The target was a DUF1433 domain-containing protein from Carnobacterium.

Target sequence: MNKDQEKKEQQKQLLEAQNEIAIYVVQNYKDVTQIDFDTPLYSKKTGSWSIDLEINQNPDDWLSIKFILEKNKTRIISTRYNQGDFSLKKELDSSNSLDKITVNYGGV

Starting nanobody, numbered sequentially rather than by an antibody scheme: QLQLVESGGGLVQAGGSLRLSCTASGSVWLMGWFRQGPGKEREFVAVINFRWDDKYYVDSVKGRFTISRDNAKNTLYLQMNSLKSEDTAVYYCAAKQNVNSGLLYWGKGTRVTVSS

Predicted complex (target, then binder):
Amino acid sequence: MNKDQEKKEQQKQLLEAQNEIAIYVVQNYKDVTQIDFDTPLYSKKTGSWSIDLEINQNPDDWLSIKFILEKNKTRIISTRYNQGDFSLKKELDSSNSLDKITVNYGGV
Amino acid sequence: QLQLVESGGGLVQAGGSLRLSCTASGSVWLMGWFRQGPGKEREFVAVINFRWDDKYYVDSVKGRFTISRDNAKNTLYLQMNSLKSEDTAVYYCAAKQNVNSGLLYWGKGTRVTVSS
Repeated sequence: MNKDQEKKEQQKQLLEAQNEIAIYVVQNYKDVTQIDFDTPLYSKKTGSWSIDLEINQNPDDWLSIKFILEKNKTRIISTRYNQGDFSLKKELDSSNSLDKITVNYGGV
Repeated sequence: QLQLVESGGGLVQAGGSLRLSCTASGSVWLMGWFRQGPGKEREFVAVINFRWDDKYYVDSVKGRFTISRDNAKNTLYLQMNSLKSEDTAVYYCAAKQNVNSGLLYWGKGTRVTVSS
């Protein structure tokens, strides 16, 4: 695989990762209507990616997620959130999907 | 409007040290330093991700410069050691406050002059 194909494949993986993370968000938090992603950042020190996102266009409702790209899959390894001012309730509902929400993807 | 206030620039002899500071008026998640030397384009120096404390440096400053922060004071630092004439520049603080807009805020800059 040449360098151009490797770059395009990584870009595809990172867009798919954002989609998998969006599904995680809607399945773990109540009343999600919009998710906005920033660009993913790679840490050589940890060998992992991080991504910042905001929920429902509220700057206080941010999450940051550490993840690893695996074979056709995103492995979330850690999450952080705005503990002091986060407004959303955590509520597990694996039936939730992206059908009724807006997702704005971060550049790759 | 996020405001960034820099300090700590000055004149220093080669081999010397300076510490730059930048205080943000509100929450940020990504904050760092760029510099513009005489006749050059603005270049990346260092950045810290406030979510994970991940730090990134341009190769020419690794081992000499250290980026750090004080969350209680909402302040970013750049400790510059073993300064060289090539480090002479206006140093700009830059930050991202919010996701999505991509809006990057800039300080006015602080001048660092390294004399031989």

All structures, and all judgments of whether binding rose, fell or held steady, were computed rather than measured.

## Design 1: W52T

Nanobody W52 hydrogen-bonded to target S64 and lay against S64, I65, K66, S78, T79 and R80. The sequence containing W52T was predicted to bind more tightly, and it became the current lead.

Threonine touched only target R80, through packing and a backbone hydrogen bond. Nearby, nanobody R51 moved its salt bridge from target D52 to E54, while nanobody W29 and N49 gained hydrogen bonds to target D52. Removing the bulky ring may have let these neighbors find better partners.

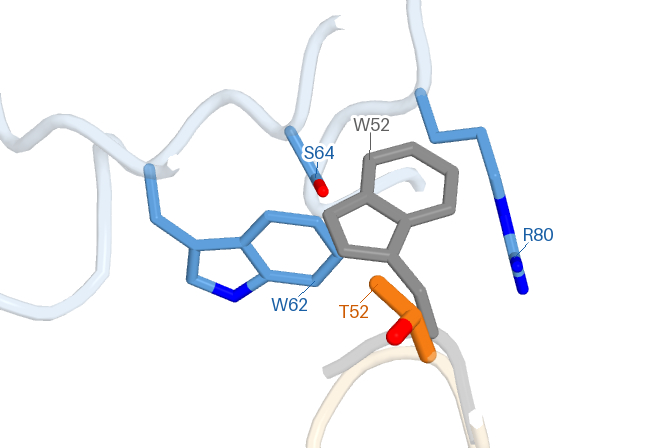
W52T near target W62, S64 and R80, with the old binder laid onto the new pose (old side chain gray, new one orange, target residues blue). Only one of the repeated predictions is pictured each time, with dashes for its possible hydrogen bonds; the description keeps to bonds found in a majority of the models.

## Design 2: R51Y

Nanobody R51 now formed a salt bridge with target E54, hydrogen-bonded to the P59 backbone and rested on W62. The predicted outcome of R51Y was a large loss of binding.

The variant could not be placed reliably on the target. Tyrosine lacks arginine's positive charge, so losing the pairing with target E54 was a plausible cause.

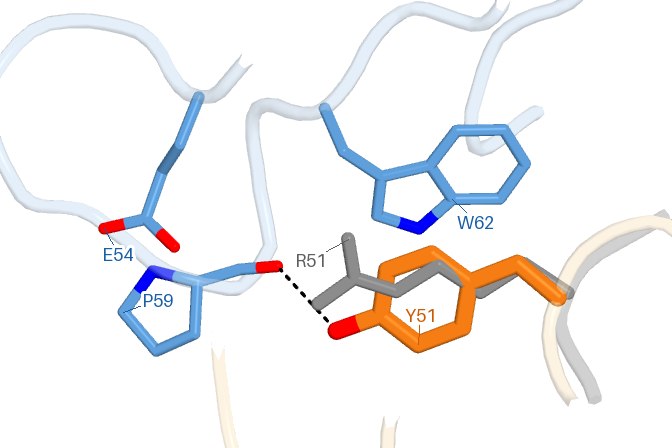
R51Y beside target E54, P59 and W62.

## Design 3: V99I

Nanobody V99 nestled among target D36, F37, D38, D52, L53 and E54, with a backbone hydrogen bond to E54. V99I was predicted to be roughly neutral for binding and was not kept.

Isoleucine preserved these contacts except for F37. Nanobody N100 traded bonds to target F37 and D38 for contacts with E54 and Q57, and nanobody K96 lost its salt bridge to target D38. The gains and losses may have canceled out.

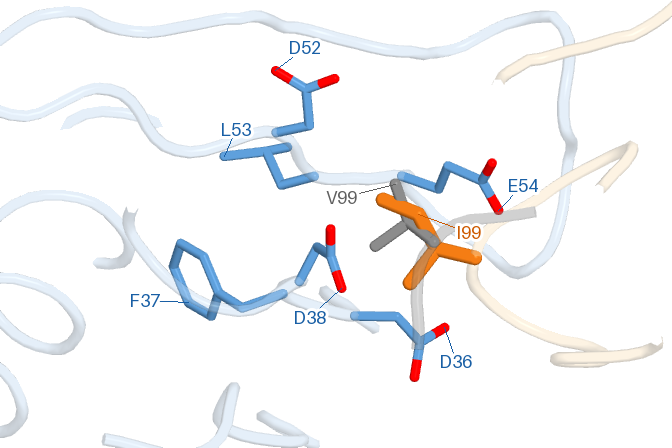
V99I among target D36, F37, D38, D52, L53 and E54.

## Design 4: V99M

V99M put a longer, flexible side chain where valine spanned the target's D36–D38 and D52–E54 segments. This sequence was predicted to bind far more loosely than the current lead.

Methionine retained most of the packing but no longer touched target D38, and nanobody N100 lost hydrogen bonds to target F37, D38 and Y105. An unbranched chain perhaps fitted the site poorly and unsettled the adjoining loop.

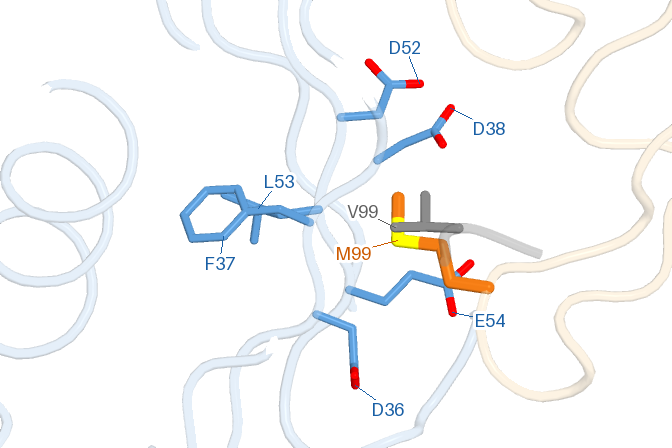
V99M with target segments D36–D38 and D52–E54.

## Design 5: W29V

Nanobody W29 lay against target D38 and D52 and hydrogen-bonded to the latter. The computed outcome of W29V was a loss of binding, so tryptophan stayed.

Valine made no lasting contact with the target. Nanobody V99 also lost its packing against target D52 and L53 and its backbone bond to E54, suggesting that the large ring had helped support the neighboring loop.

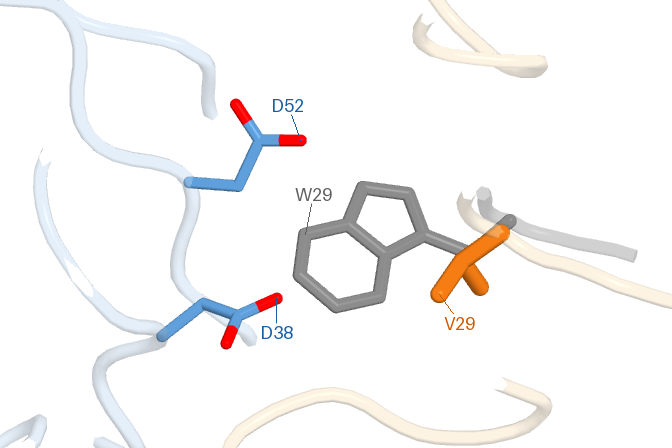
W29V near target D38 and D52.

## Design 6: N98P

Nanobody N98 rested against target P59. Relative to the current lead, N98P was predicted to be highly detrimental to binding.

No dependable bound arrangement emerged, so contacts could not explain the result. Proline restricts the backbone and removes its amide hydrogen, which may have distorted the loop carrying nanobody V99.

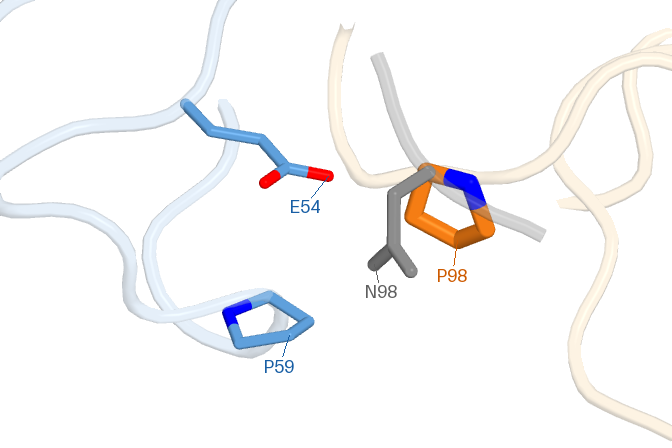
N98P beside target E54 and P59.

## Design 7: T52R

Nanobody T52 touched target R80 and made a backbone hydrogen bond to it. The sequence containing T52R was modelled as binding much more loosely, and threonine was retained.

Arginine formed salt bridges with target D38 and D52 and also reached T39, L41 and S50. However, the nanobody shifted, separating its W29 from target D52, its D54 from target K66 and its Y56 from target L41. The new charge pairs apparently did not repay the disruption.

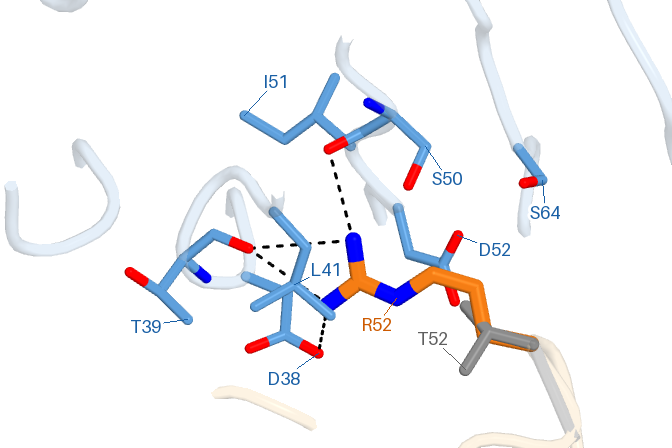
T52R near target D38, T39, L41, S50 and D52, with the old binder laid onto the new pose.

## Design 8: W29H

W29H placed a smaller aromatic ring where tryptophan covered target D38 and D52. The predicted outcome was a loss of binding, leaving the current lead unchanged.

Histidine still touched and hydrogen-bonded to target D52 but missed D38. Nanobody R51 and N100 also lost hydrogen bonds. Bonding to D52 seemed insufficient without a ring large enough to reach both aspartates.

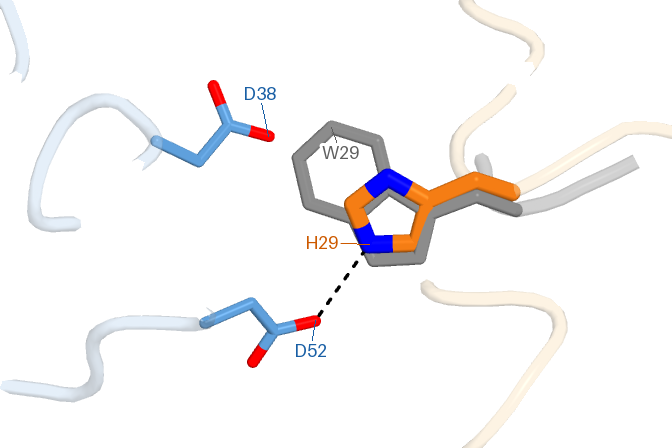
W29H next to target D38 and D52.

## Design 9: W29Y

W29Y replaced the same tryptophan, which touched both target aspartates but hydrogen-bonded only to D52. The mutation was predicted to be beneficial for binding, and it joined W52T in the current lead.

Tyrosine packed against and hydrogen-bonded to both target D38 and D52. Its hydroxyl is a good donor for carboxylates, and its ring preserved the coverage. Together these probably outweighed the backbone bonds lost by nanobody T52 and N100.

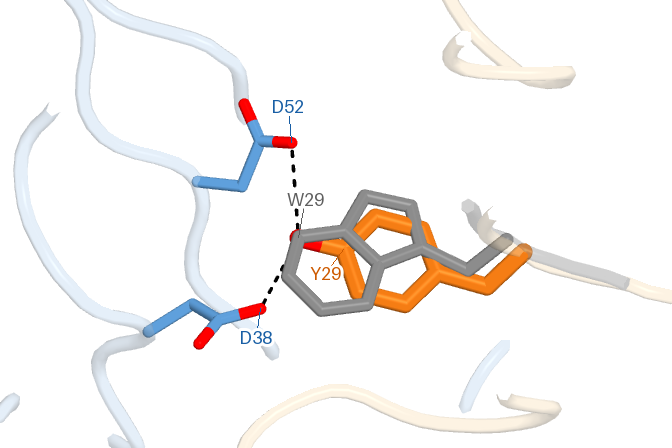
W29Y next to target D38 and D52.

## Design 10: R51F

In the current lead, nanobody R51 lay along target E54 and W62, with a salt bridge to E54 and a hydrogen bond to the P59 backbone. The sequence containing R51F was predicted to bind far more loosely.

Phenylalanine maintained the packing against E54 and W62 but could make neither polar interaction. This suggested that arginine's charged tip mattered more than the surface it covered.

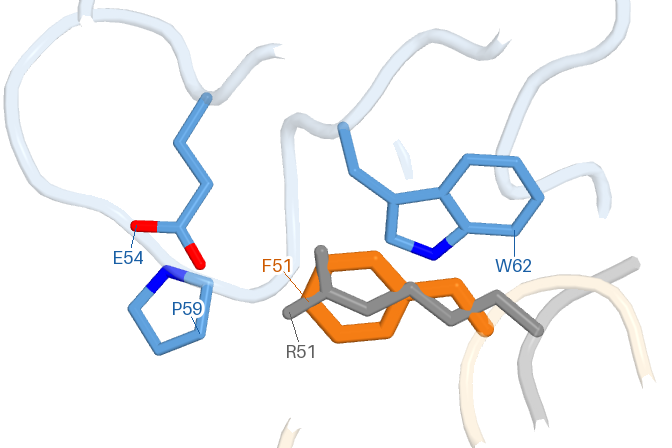
R51F with target E54, P59 and W62.

## Design 11: R51L

R51L substituted an aliphatic side chain for the arginine linking target E54, P59 and W62. The computed outcome was a large loss of binding.

Leucine touched only W62, and nanobody V99 lost its contact with target D36 and its backbone bond to E54. Like phenylalanine, leucine offered nothing to a carboxylate or a backbone carbonyl, which likely accounted for the drop.

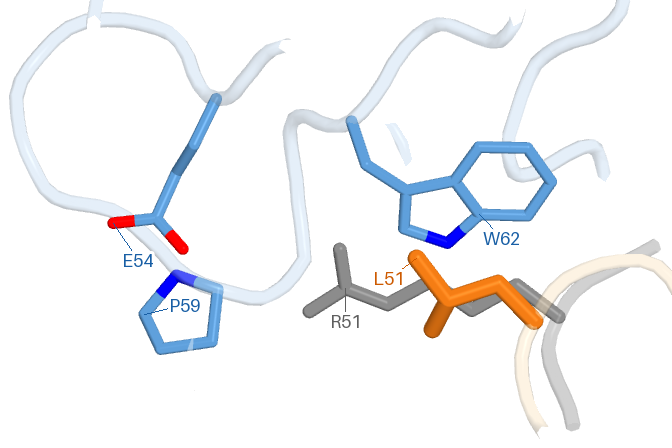
R51L near target E54, P59 and W62.

## Design 12: V99H

V99H introduced a polar ring where valine sat against target D36–D38 and D52–E54. It was predicted to be strongly detrimental to binding and was set aside.

Histidine hydrogen-bonded to the backbone of target D36 and E54 but gave up packing against F37 and D52. Although acidic residues surrounded this site, a close nonpolar fit appeared to matter more than added polar bonds.

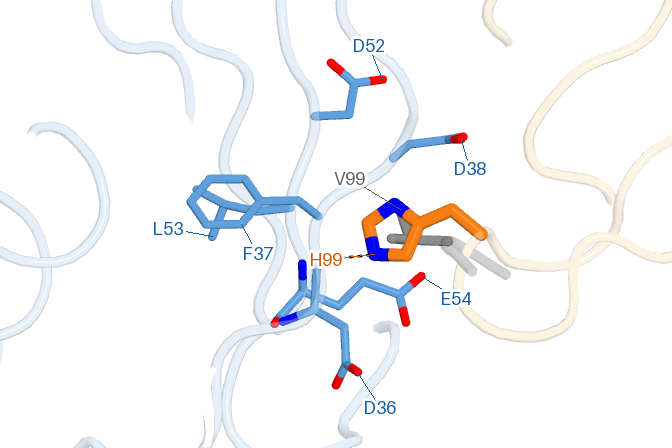
V99H among target D36, F37, D38, D52, L53 and E54.

## Design 13: R51I

R51I put a short, branched side chain in place of the arginine that engaged target E54, P59 and W62. The resulting sequence was expected to bind much more loosely than the current lead.

Its position on the target was too uncertain for contacts to be read. Isoleucine presumably lacked both the reach and the charge to stand in for arginine.

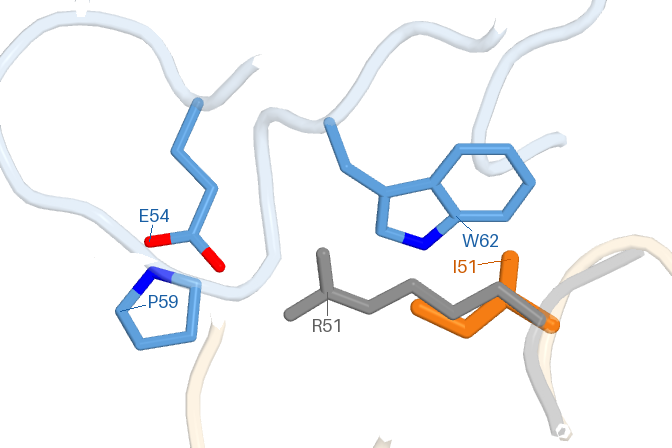
R51I laid onto the earlier design's pose, with target E54, P59 and W62.

## Design 14: R51Q

R51Q exchanged the arginine paired with target E54 and the P59 backbone for a neutral hydrogen-bond donor. The predicted outcome was a steep loss of binding, and arginine stayed.

Again, no trustworthy complex was obtained. Alongside the other replacements here, glutamine suggested that polarity alone was not enough, and that the site favored arginine's charge, its length or both.

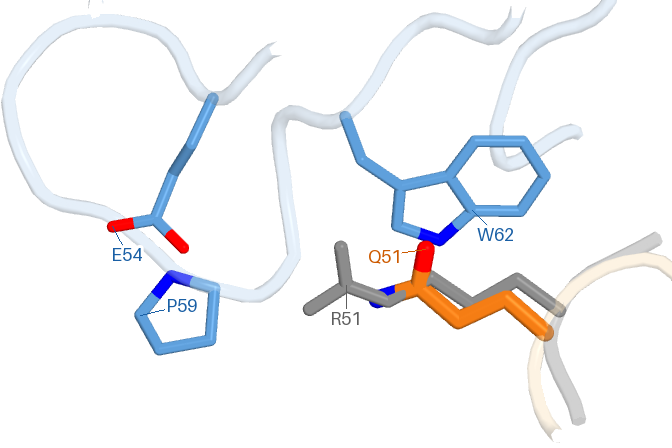
R51Q beside target E54, P59 and W62.

## Design 15: Y29K

Nanobody Y29 lay against target D38 and D52 and hydrogen-bonded to both. Relative to the current lead, Y29K was computed to be highly detrimental to binding.

Lysine touched both aspartates and formed salt bridges with them, so the contacts alone did not explain the loss. One possibility is that stripping water from the charges and immobilizing a flexible chain cost more than the bridges returned.

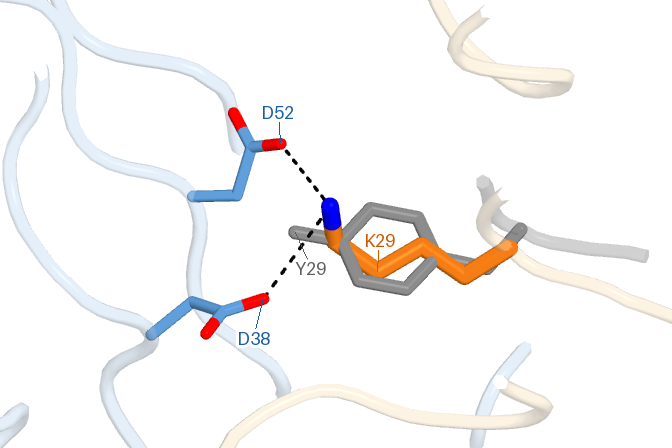
Y29K with target D38 and D52.

## Design 16: V99I

V99I was now made with tyrosine at nanobody position 29. Valine still packed against target D36–D38 and D52–E54, with its backbone bond to E54. The sequence containing V99I was predicted to bind more tightly and became the current lead.

Isoleucine kept all of valine's contacts. Nanobody N98 gained contact with target P59, and nanobody N100 gained a backbone bond to target E54 and packing against Q57. Unlike in design 3, the contact with target F37 and the salt bridge from nanobody K96 survived. The two backgrounds differed only by W29Y, so tyrosine may have helped accommodate the larger side chain.

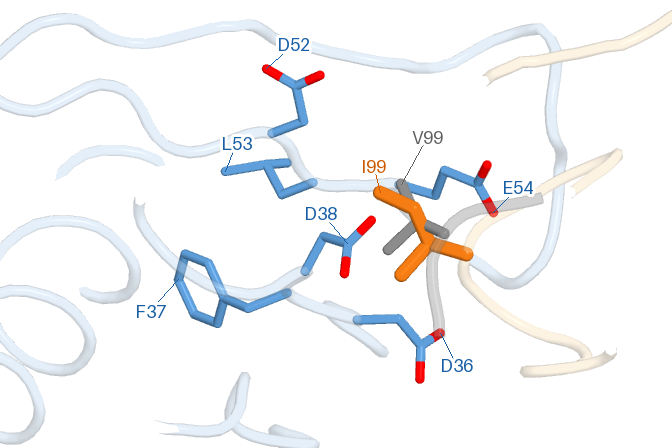
V99I with target segments D36–D38 and D52–E54.

## The resulting nanobody

The best design carried W29Y, W52T and V99I. It was predicted to bind far better than the starting nanobody, with a confidently modelled interface.

Final sequence: QLQLVESGGGLVQAGGSLRLSCTASGSVYLMGWFRQGPGKEREFVAVINFRTDDKYYVDSVKGRFTISRDNAKNTLYLQMNSLKSEDTAVYYCAAKQNINSGLLYWGKGTRVTVSS

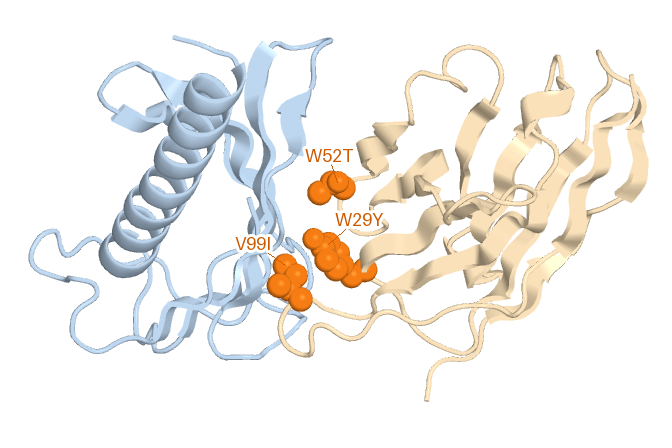
The final complex, with the target pale blue, the nanobody pale orange and the side chains from W29Y, W52T and V99I as orange spheres.

The predictions favored a binder that met the target's acidic patch of D36, D38, D52 and E54 chiefly through nanobody positions 29, 51 and 99. Position 29 did best with a large ring able to donate hydrogen bonds, with tyrosine ahead of tryptophan. Position 51 favored arginine, reaching target E54, P59 and W62, over every replacement tried. Position 99 preferred a beta-branched hydrophobic residue, with isoleucine ahead of valine once Y29 was present.

Around these, a compact threonine at nanobody position 52 suited target W62 and R80. In the final model, nanobody K96 and D54 formed salt bridges with target D38 and R80, respectively, although neither was tested by mutation.

The predictions argued against proline at nanobody position 98, methionine or histidine at 99, valine or histidine at 29, and neutral residues at 51. They also discouraged adding positive charge simply because the surface is acidic: lysine at 29 and arginine at 52 both formed salt bridges, yet both were predicted to weaken binding greatly.